# Substitutions in an antibody Fv directed at an Onchocercidae TUG protein

The target was a TUG ubiquitin-like domain-containing protein from Onchocercidae, possibly a single domain of it.

Target sequence: MNSVTVICPNSRRCVVKVTPSTQLRKILEEACLKQGFDISTHHLKHQNHTLDLALPFRLTGLPNNATVEMVQSTNVVGGVPVQIHIALQVCL

Starting Fv, with heavy chain (HC) and light chain (LC) each numbered sequentially: VH: EVQLVESGGGLVQPGGSLRLSCATSGFLFDYHWMSWVRQPPGKALEWLGFIKDELDGGTTEYSASVKGRFSISRDNSQSILYLQMNTLRAEDSATYYCARGFSSRGFFKYWGQGTSVTVSS VL: DIVMTQSPSSLAVSAGEKVTMSCKSSQSLFDEDLDQDGLAWYQQKPGQSPKLLIYWASRRQSGVPDRFTGSGSGTDFTLTINGVQAEDLAVYYCKQNDYPYTFGGGTKLELK

The two are predicted to dock like this:
Amino acid sequence: MNSVTVICPNSRRCVVKVTPSTQLRKILEEACLKQGFDISTHHLKHQNHTLDLALPFRLTGLPNNATVEMVQSTNVVGGVPVQIHIALQVCL
Amino acid sequence: EVQLVESGGGLVQPGGSLRLSCATSGFLFDYHWMSWVRQPPGKALEWLGFIKDELDGGTTEYSASVKGRFSISRDNSQSILYLQMNTLRAEDSATYYCARGFSSRGFFKYWGQGTSVTVSS
Amino acid sequence: DIVMTQSPSSLAVSAGEKVTMSCKSSQSLFDEDLDQDGLAWYQQKPGQSPKLLIYWASRRQSGVPDRFTGSGSGTDFTLTINGVQAEDLAVYYCKQNDYPYTFGGGTKLELK
Repeated sequence: MNSVTVICPNSRRCVVKVTPSTQLRKILEEACLKQGFDISTHHLKHQNHTLDLALPFRLTGLPNNATVEMVQSTNVVGGVPVQIHIALQVCL
Repeated sequence: EVQLVESGGGLVQPGGSLRLSCATSGFLFDYHWMSWVRQPPGKALEWLGFIKDELDGGTTEYSASVKGRFSISRDNSQSILYLQMNTLRAEDSATYYCARGFSSRGFFKYWGQGTSVTVSS
Repeated sequence: DIVMTQSPSSLAVSAGEKVTMSCKSSQSLFDEDLDQDGLAWYQQKPGQSPKLLIYWASRRQSGVPDRFTGSGSGTDFTLTINGVQAEDLAVYYCKQNDYPYTFGGGTKLELK
């Protein structure tokens, strides 16, 4: 049984069972449902890369039992959320 | 900003039909289940049914009180939810809301302002 | 269908008092797949649409004041308002979240 662990903005972890055909959107959907986040304003990233929610798991290149992050989206382009990953660093 | 705006309410005779619309904006409508909920004047809320998103098959489910008389549909290209009400009865008089959860299913975070339906001779 | 029974049907209290209202379901609301009870509380102020207060029985929705507390499990659930304020005048509905969704009859809160 494969799974993906989603780290939510509240630091809680949500383990989502997946199959090779599971769309990433369903992973985000379940994590949002469990933790009370609005799916319309959130997206997934892995190792600083925004994940395409339309992809099935088998096409993402994610390892089995991967950990991904749920982050709040700051922009929407063409009616599809566009994740902007901003690493907040103290660079003064 | 998520917005849901119902329209199409009004006065209709018993046995008549009416179609309600819920115009949506501020979110990716295609990714969301949508529900209809009604409230007769001075009475409790009643969930009527939902329509799933395309990934979940786009199918509908209804409460027993309206099954066979009401049908829910969606136009994803226009981001509009519909409620077709047939064979209307006096007990169908209510304020009708569309609602959306924060994810799938029915924890309804977003509600429209409602549209009033009166079924009277 | 799961029957949701709320009590009392109405109550009146003074500002600052603690209010407790009950919601009971005809069968367990525990969702084994999601490991949580599928129970929500909604607030409806006069002339307004409902507002989600509590989901998964005890989790406050964003922006809901700490004075609102959901508790209970299985078939017995409670909404507590600790220090009622004037703006809390509303009808409170519980709703179970297993299809077909059903609401309770509501508890009307009035301030003296």

All structures and binding effects are model predictions, and experiments might show otherwise.

## HC S103T

HC Ser103, in CDR-H3, hydrogen-bonded to the backbone of target Glu29 and lay against helix residues Cys32 and Leu33. Modelling S103T suggested poorer binding than for the starting design, the initial reference. The mutant could not be placed reliably. Threonine retains the hydroxyl, so its extra methyl group may have crowded the helix.

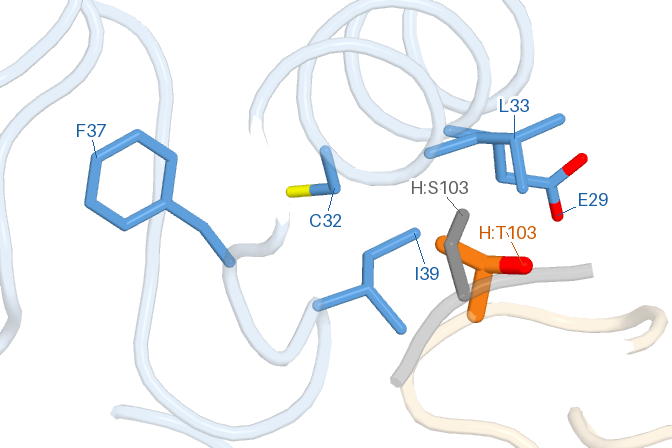
HC S103T near target Glu29, Cys32 and Leu33, with the old side chain in gray, the new one in orange and target residues in blue. The close-ups each come from a single predicted structure, whose polar contacts are dashed; the text goes by what most predictions agree on, which may be fewer bonds.

## HC Y31V + S104V + R105H

HC Tyr31, in CDR-H1, rested on target Arg25, while in CDR-H3, Ser104 grazed target Glu29 and Arg105 met target Leu33. Relative to the reference, the mutant was predicted to bind far worse. Its pose was uncertain. Shortening two contacting side chains may have cost surface coverage, but no substitution could be singled out.

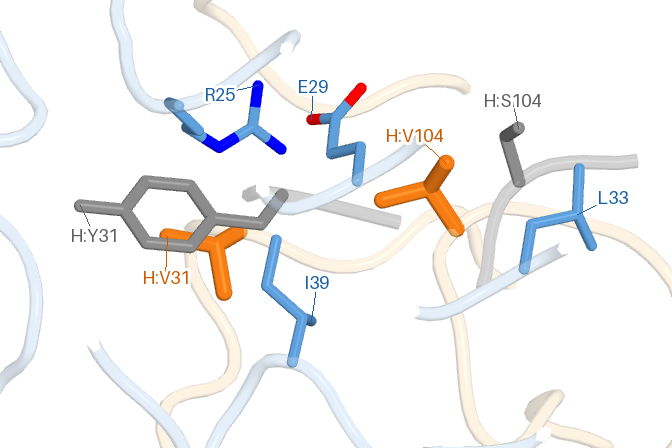
HC Y31V and S104V with target Arg25, Glu29, Leu33 and Ile39.

## HC F107K

HC Phe107, in CDR-H3, packed against target Leu33. With F107K, predicted binding went down sharply, and no dependable complex emerged. A flexible, charged lysine was probably a poor substitute for an aromatic ring beside this hydrophobic residue.

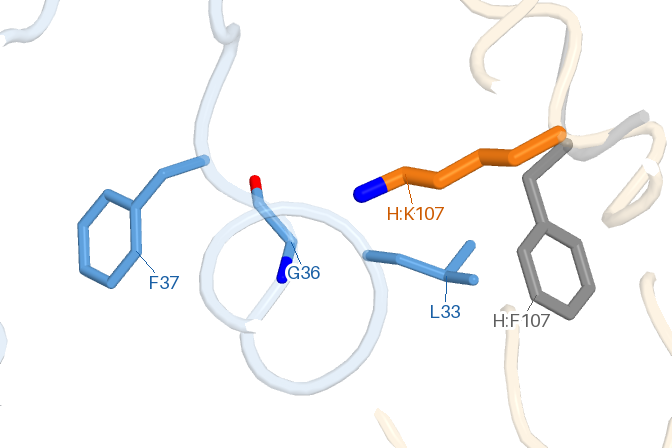
HC F107K, overlaid on the reference pose, near target Leu33, Gly36 and Phe37.

## HC S104G

HC Ser104 made only a marginal contact with target Glu29. Introducing S104G was expected to weaken binding greatly. The binding mode was left unresolved. So slight a contact could not explain this, although glycine may have made CDR-H3 too flexible.

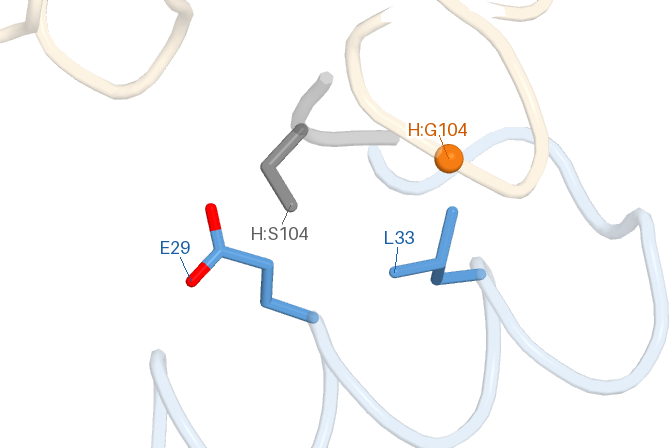
HC S104G, overlaid on the reference pose, beside target Glu29 and Leu33.

## HC F102L

HC Phe102, in CDR-H3, covered target Leu33, Gly36 and Phe37 and shared a main-chain hydrogen bond with target Ile39. Much weaker binding was computed for F102L. No reliable pose was obtained, suggesting that in this background the smaller leucine could not seat the loop as the ring had.

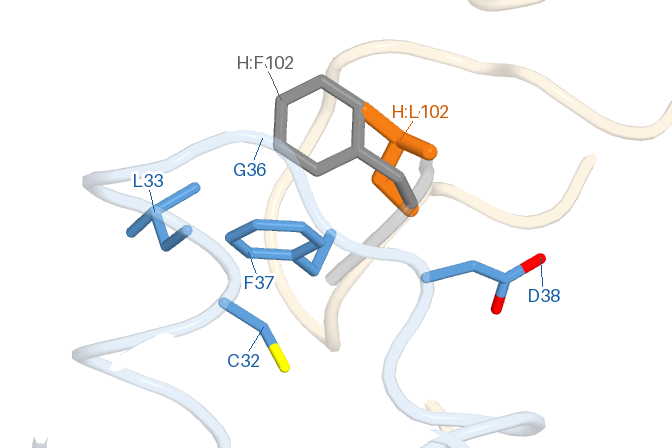
HC F102L with target Leu33, Gly36 and Phe37.

## HC Y31W + G58E + S103A

HC Tyr31 contacted target Arg25, and HC Gly58, in CDR-H2, had no persistent partner. HC Ser103 touched target Glu29, Cys32 and Leu33. Following these substitutions, the modelled complex showed greatly improved binding, and this mutant became the reference.

HC Trp31 reached target Ile39 and Leu53 as well as Arg25. HC Ala103 gave up the hydrogen bond to Glu29 but stayed against Cys32 and Leu33, while HC Glu58 made no lasting contact. Target Ser40 gained hydrogen bonds to HC His32 and the backbone of HC Leu28, which also packed against it. The HC Phe102 bond to target Ile39 and the HC Tyr110 contacts with target Asp38 were lost. A broader ring and a compact nonpolar side chain plausibly suited these hydrophobic surfaces, although none of the substitutions was tested alone.

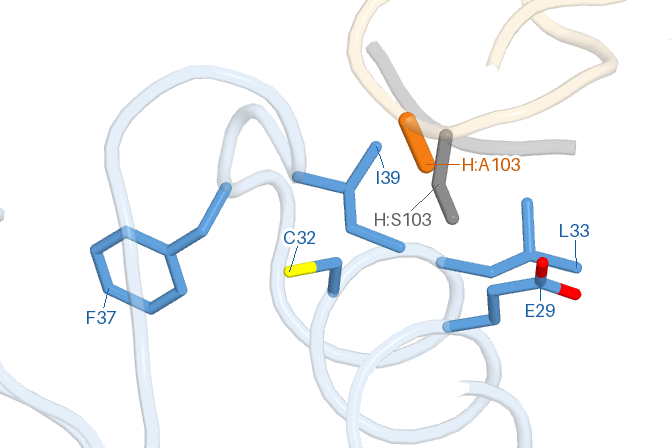
HC S103A with target Glu29, Cys32 and Leu33.

## HC F27S

HC Phe27, in CDR-H1, only brushed target Ser40 and Val80. Modelling F27S suggested poorer binding. Serine had no stable partner, and HC Leu28 and His32 both lost their hydrogen bonds to Ser40, although the bonds from HC Phe102 to target Ile39 and HC Tyr110 to target Asp38 returned. The ring may have served mainly to shape CDR-H1.

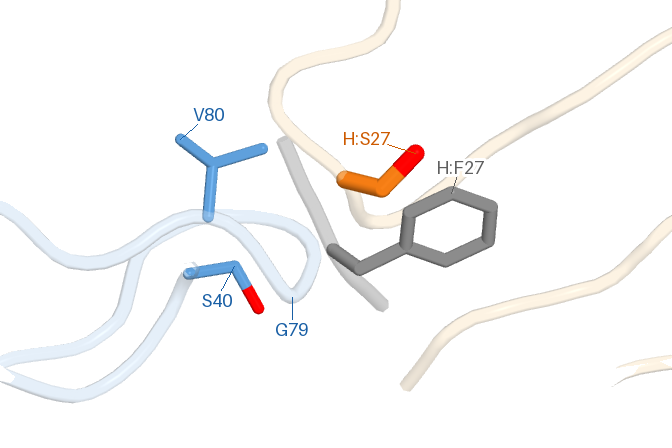
HC F27S near target Ser40, Gly79 and Val80.

## HC F27N

Asparagine next replaced the same peripheral HC Phe27. Relative to the reference, F27N was predicted to bind worse. It made no sustained contact, and the hydrogen bonds to target Ser40 again disappeared. A new salt bridge from HC Asp53 to target Lys26 apparently did not compensate, consistent with a structural role for the ring.

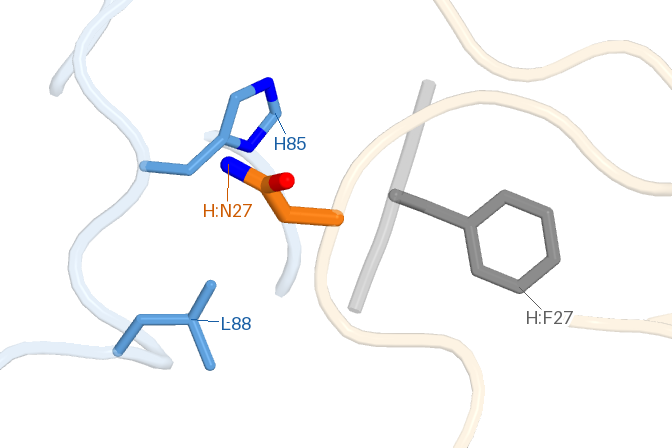
HC F27N near target His85 and Leu88, with the reference overlaid on the new pose.

## HC L28F + HC R105Q + LC R59I

HC Leu28 engaged target Ser40, and HC Arg105 now only skimmed target Glu29 and Leu33. LC Arg59, in CDR-L2, hydrogen-bonded to target Gln35 and the Lys34 backbone, while lying near the like-charged target Arg12. Predicted binding went down for this combination. HC Gln105 packed against Leu33, but HC Phe28 and LC Ile59 lost contact with the target. The forfeited hydrogen bonds may have outweighed any relief of charge repulsion.

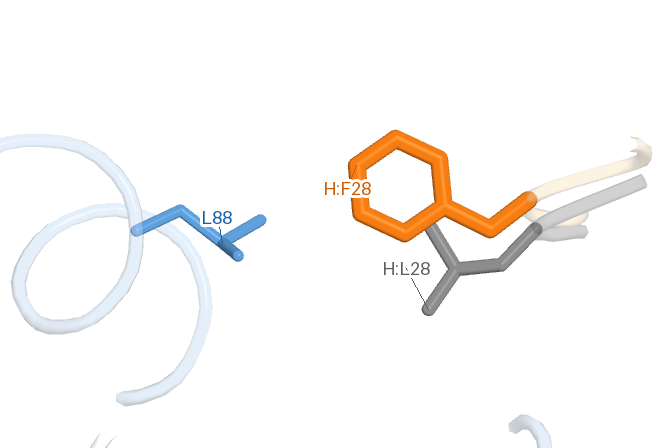
HC L28F near target Leu88, with the reference overlaid on the new pose.

## HC G26Y + L55V + Y110N

HC Gly26 (CDR-H1) and Tyr110 (CDR-H3) lightly touched target Gly79 and Asp38, respectively. HC Leu55 (CDR-H2) lay across target Gln23, Arg25 and Lys26. With these substitutions, binding was expected to stay about the same, and the reference was retained. HC Tyr26 grazed target Pro81, Val55 kept only Arg25, and Asn110 had no regular partner. CDR-H3 traded contacts with target Cys32 and Leu33 for others with Phe37 and Ile39, so gains and losses may have cancelled.

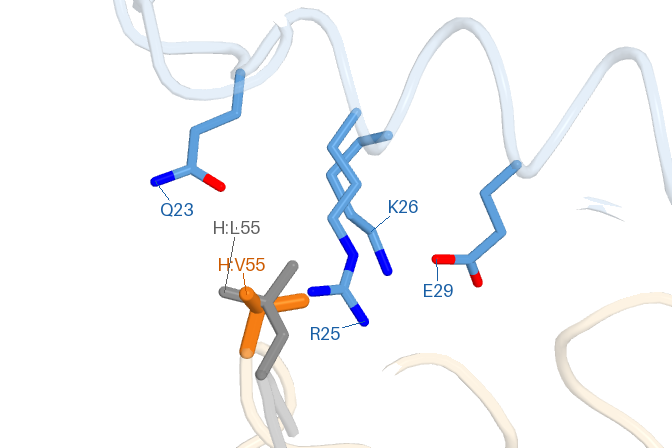
HC L55V with target Gln23, Arg25, Lys26 and Glu29.

## HC A103L

HC Ala103 sat against target Cys32 and Leu33. Much weaker binding was computed for A103L, and its placement was unreliable. Together with the threonine result, this pointed to a space too tight for larger side chains, even hydrophobic ones.

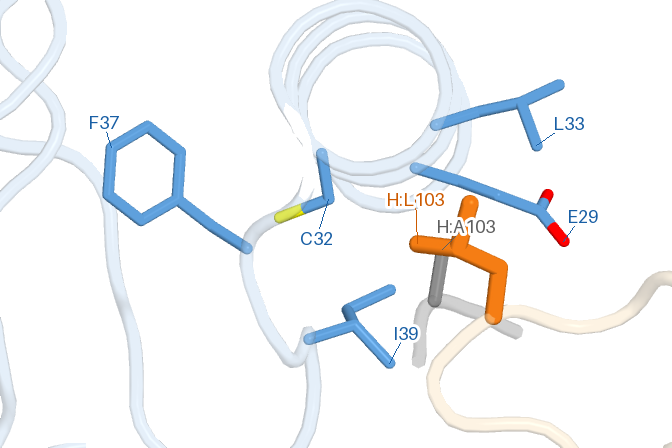
HC A103L with target Glu29, Cys32, Leu33, Phe37 and Ile39.

## HC L55E

HC Leu55 spanned target Gln23, Arg25 and Lys26. Following L55E, the modelled complex showed essentially unchanged binding, and the substitution was not carried forward. Glutamate contacted Gln23 and Lys26 without forming a salt bridge. HC Asp53 paired with Lys26, but HC Leu28 released target Ser40 and HC Trp31 released target Ile39. These shifts may have offset one another.

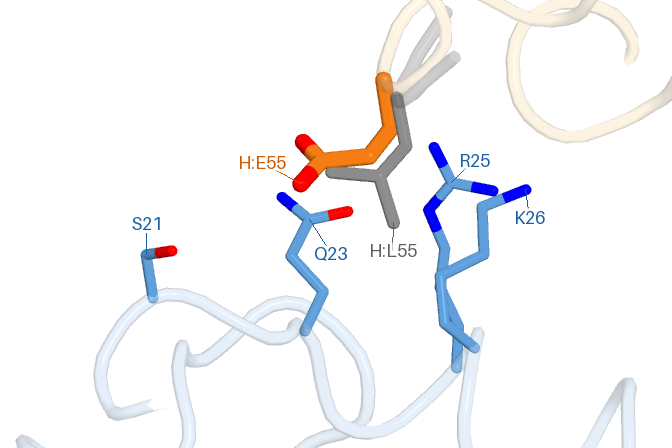
HC L55E near target Gln23, Arg25 and Lys26, with the reference overlaid on the new pose.

## HC F107K in the Y31W + G58E + S103A background

HC Phe107 still lay against target Leu33 in this background. Modelling F107K suggested far poorer binding, again without a trustworthy pose. Lysine may have disturbed either this nonpolar contact or the packing of CDR-H3 itself.

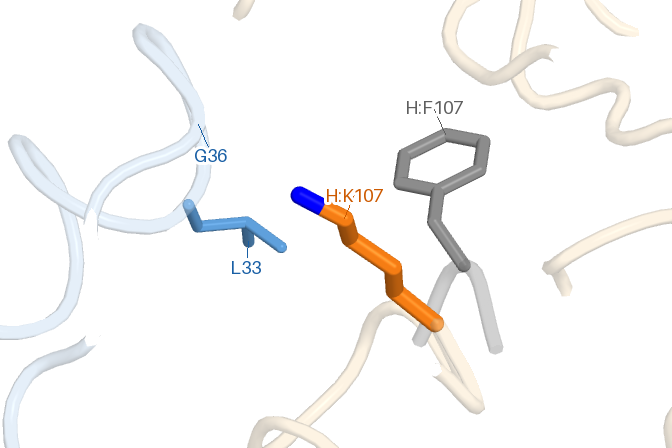
HC F107K beside target Leu33 and Gly36.

## HC R100H + HC F102K + LC W56K

HC Arg100, in CDR-H3, formed a salt bridge with target Asp38, and HC Phe102 covered target Leu33 and Gly36. LC Trp56, in CDR-L2, packed against Leu33 and hydrogen-bonded to its backbone. Relative to the reference, the mutant was predicted to bind far worse. No convincing complex was found. Removing the ion pair and placing lysines near Leu33 were both plausible causes and could not be separated.

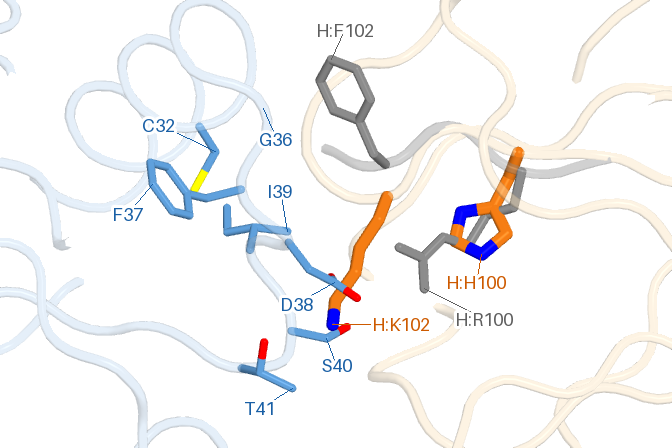
HC F102K and R100H, overlaid on the reference pose, near target Gly36, Phe37, Asp38 and Ile39.

## HC L28P + W31Y + L55A

HC Leu28 bonded through its backbone to target Ser40, HC Trp31 bridged target Arg25, Ile39 and Leu53, and HC Leu55 covered target Gln23, Arg25 and Lys26. Predicted binding fell steeply for this mutant. Proline, which lacks a backbone NH, still touched Ser40 but made no hydrogen bond, and the HC His32 bond to Ser40 also vanished. Tyrosine retained only Arg25, and alanine scarcely reached the target. The combined losses probably loosened this side of the interface.

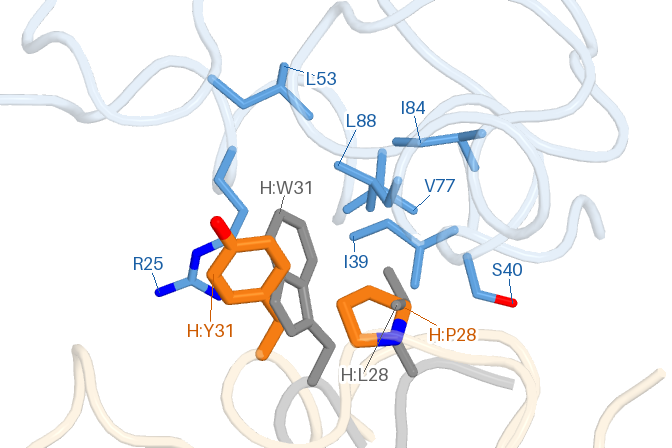
HC W31Y and L28P with target Arg25, Ile39, Ser40 and Leu53.

## HC G26A + HC S104D + LC Y55D

HC Gly26 grazed target Gly79, and HC Ser104 now packed against target Glu29 and Ile39. LC Tyr55, a framework residue, lay over target Gly36 and hydrogen-bonded to the Gln35 backbone. Introducing these substitutions was expected to weaken binding greatly. The pose could not be established. HC Asp104 may have been repelled by Glu29, and LC Asp55 lacked a ring to cover Gly36, but neither effect was isolated.

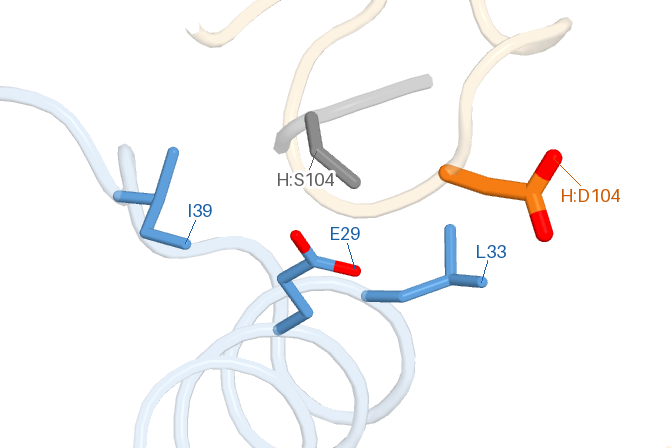
HC S104D, overlaid on the reference pose, near target Glu29, Leu33 and Ile39.

## HC F27L

HC Phe27, in slight contact with target Ser40 and Val80, was replaced by leucine. Weaker binding was computed for F27L. Leucine reached target Gln83 and His85, yet the hydrogen bonds to Ser40 were lost, as with serine and asparagine. Hydrophobicity alone thus seemed insufficient to hold CDR-H1 in place.

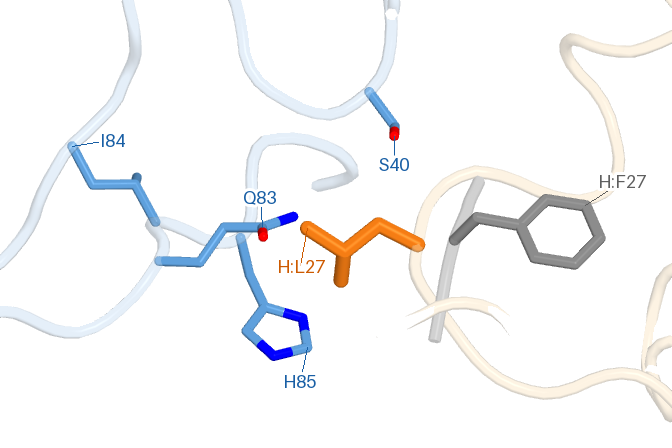
HC F27L near target Ser40, Gln83 and His85, with the reference overlaid on the new pose.

## HC F102L in the Y31W + G58E + S103A background

Here HC Phe102 contacted target Leu33 and Gly36, without its original contacts to Phe37 and Ile39. Following F102L, the modelled complex showed improved binding, and the mutant became the reference. Leucine touched only Gly36. HC His32 gained packing against target Ile39, while HC Phe107 lost its contact with Leu33. These changes did not clearly explain the gain, but the remodelled interface may have depended less on the ring than the starting one had.

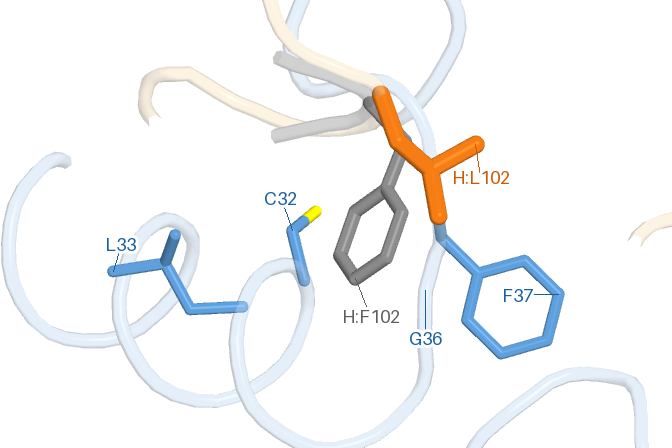
HC F102L with target Cys32, Leu33, Gly36 and Phe37.

## Final design and target preferences

The best design carried HC Y31W + G58E + F102L + S103A and an unchanged LC. Its interface was modelled with confidence, and it was predicted to bind far better than the starting Fv.

Final sequence: VH: EVQLVESGGGLVQPGGSLRLSCATSGFLFDWHWMSWVRQPPGKALEWLGFIKDELDGETTEYSASVKGRFSISRDNSQSILYLQMNTLRAEDSATYYCARGLASRGFFKYWGQGTSVTVSS VL: DIVMTQSPSSLAVSAGEKVTMSCKSSQSLFDEDLDQDGLAWYQQKPGQSPKLLIYWASRRQSGVPDRFTGSGSGTDFTLTINGVQAEDLAVYYCKQNDYPYTFGGGTKLELK

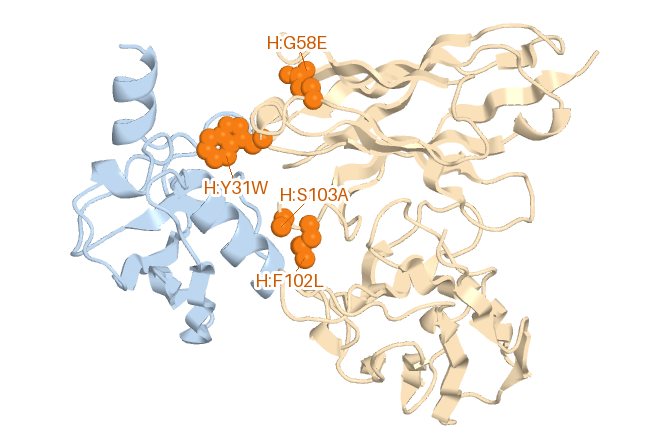
The final complex, with the target in pale blue, the binder in pale orange and side chains differing from the start as orange spheres.

The predictions favored a small residue at HC 103 against target Cys32 and Leu33, with serine retained at HC 104. In CDR-H1, they favored a broad aromatic at HC 31 spanning target Arg25, Ile39 and Leu53, and phenylalanine at HC 27, which apparently helped HC Leu28 and His32 bond to target Ser40. A hydrophobic residue at HC 102 covered target Gly36, with leucine preferred only once the other substitutions were present.

Around this core, HC Asp53, Asp56, Arg100 and Arg105 paired with target Arg25, Lys26, Asp38 and Glu29, respectively. LC Leu34 and Tyr55 added packing, while LC Gln36, Trp56 and Arg59 hydrogen-bonded to the end of the target helix. These residues were not tested individually. HC 55 tolerated glutamate and, in combination, valine.

The models disfavored larger side chains at HC 103, glycine at HC 104, lysine at HC 107 and every tested replacement of HC Phe27. They also indicated that a substitution rejected in one background can merit retesting once its neighbors have changed.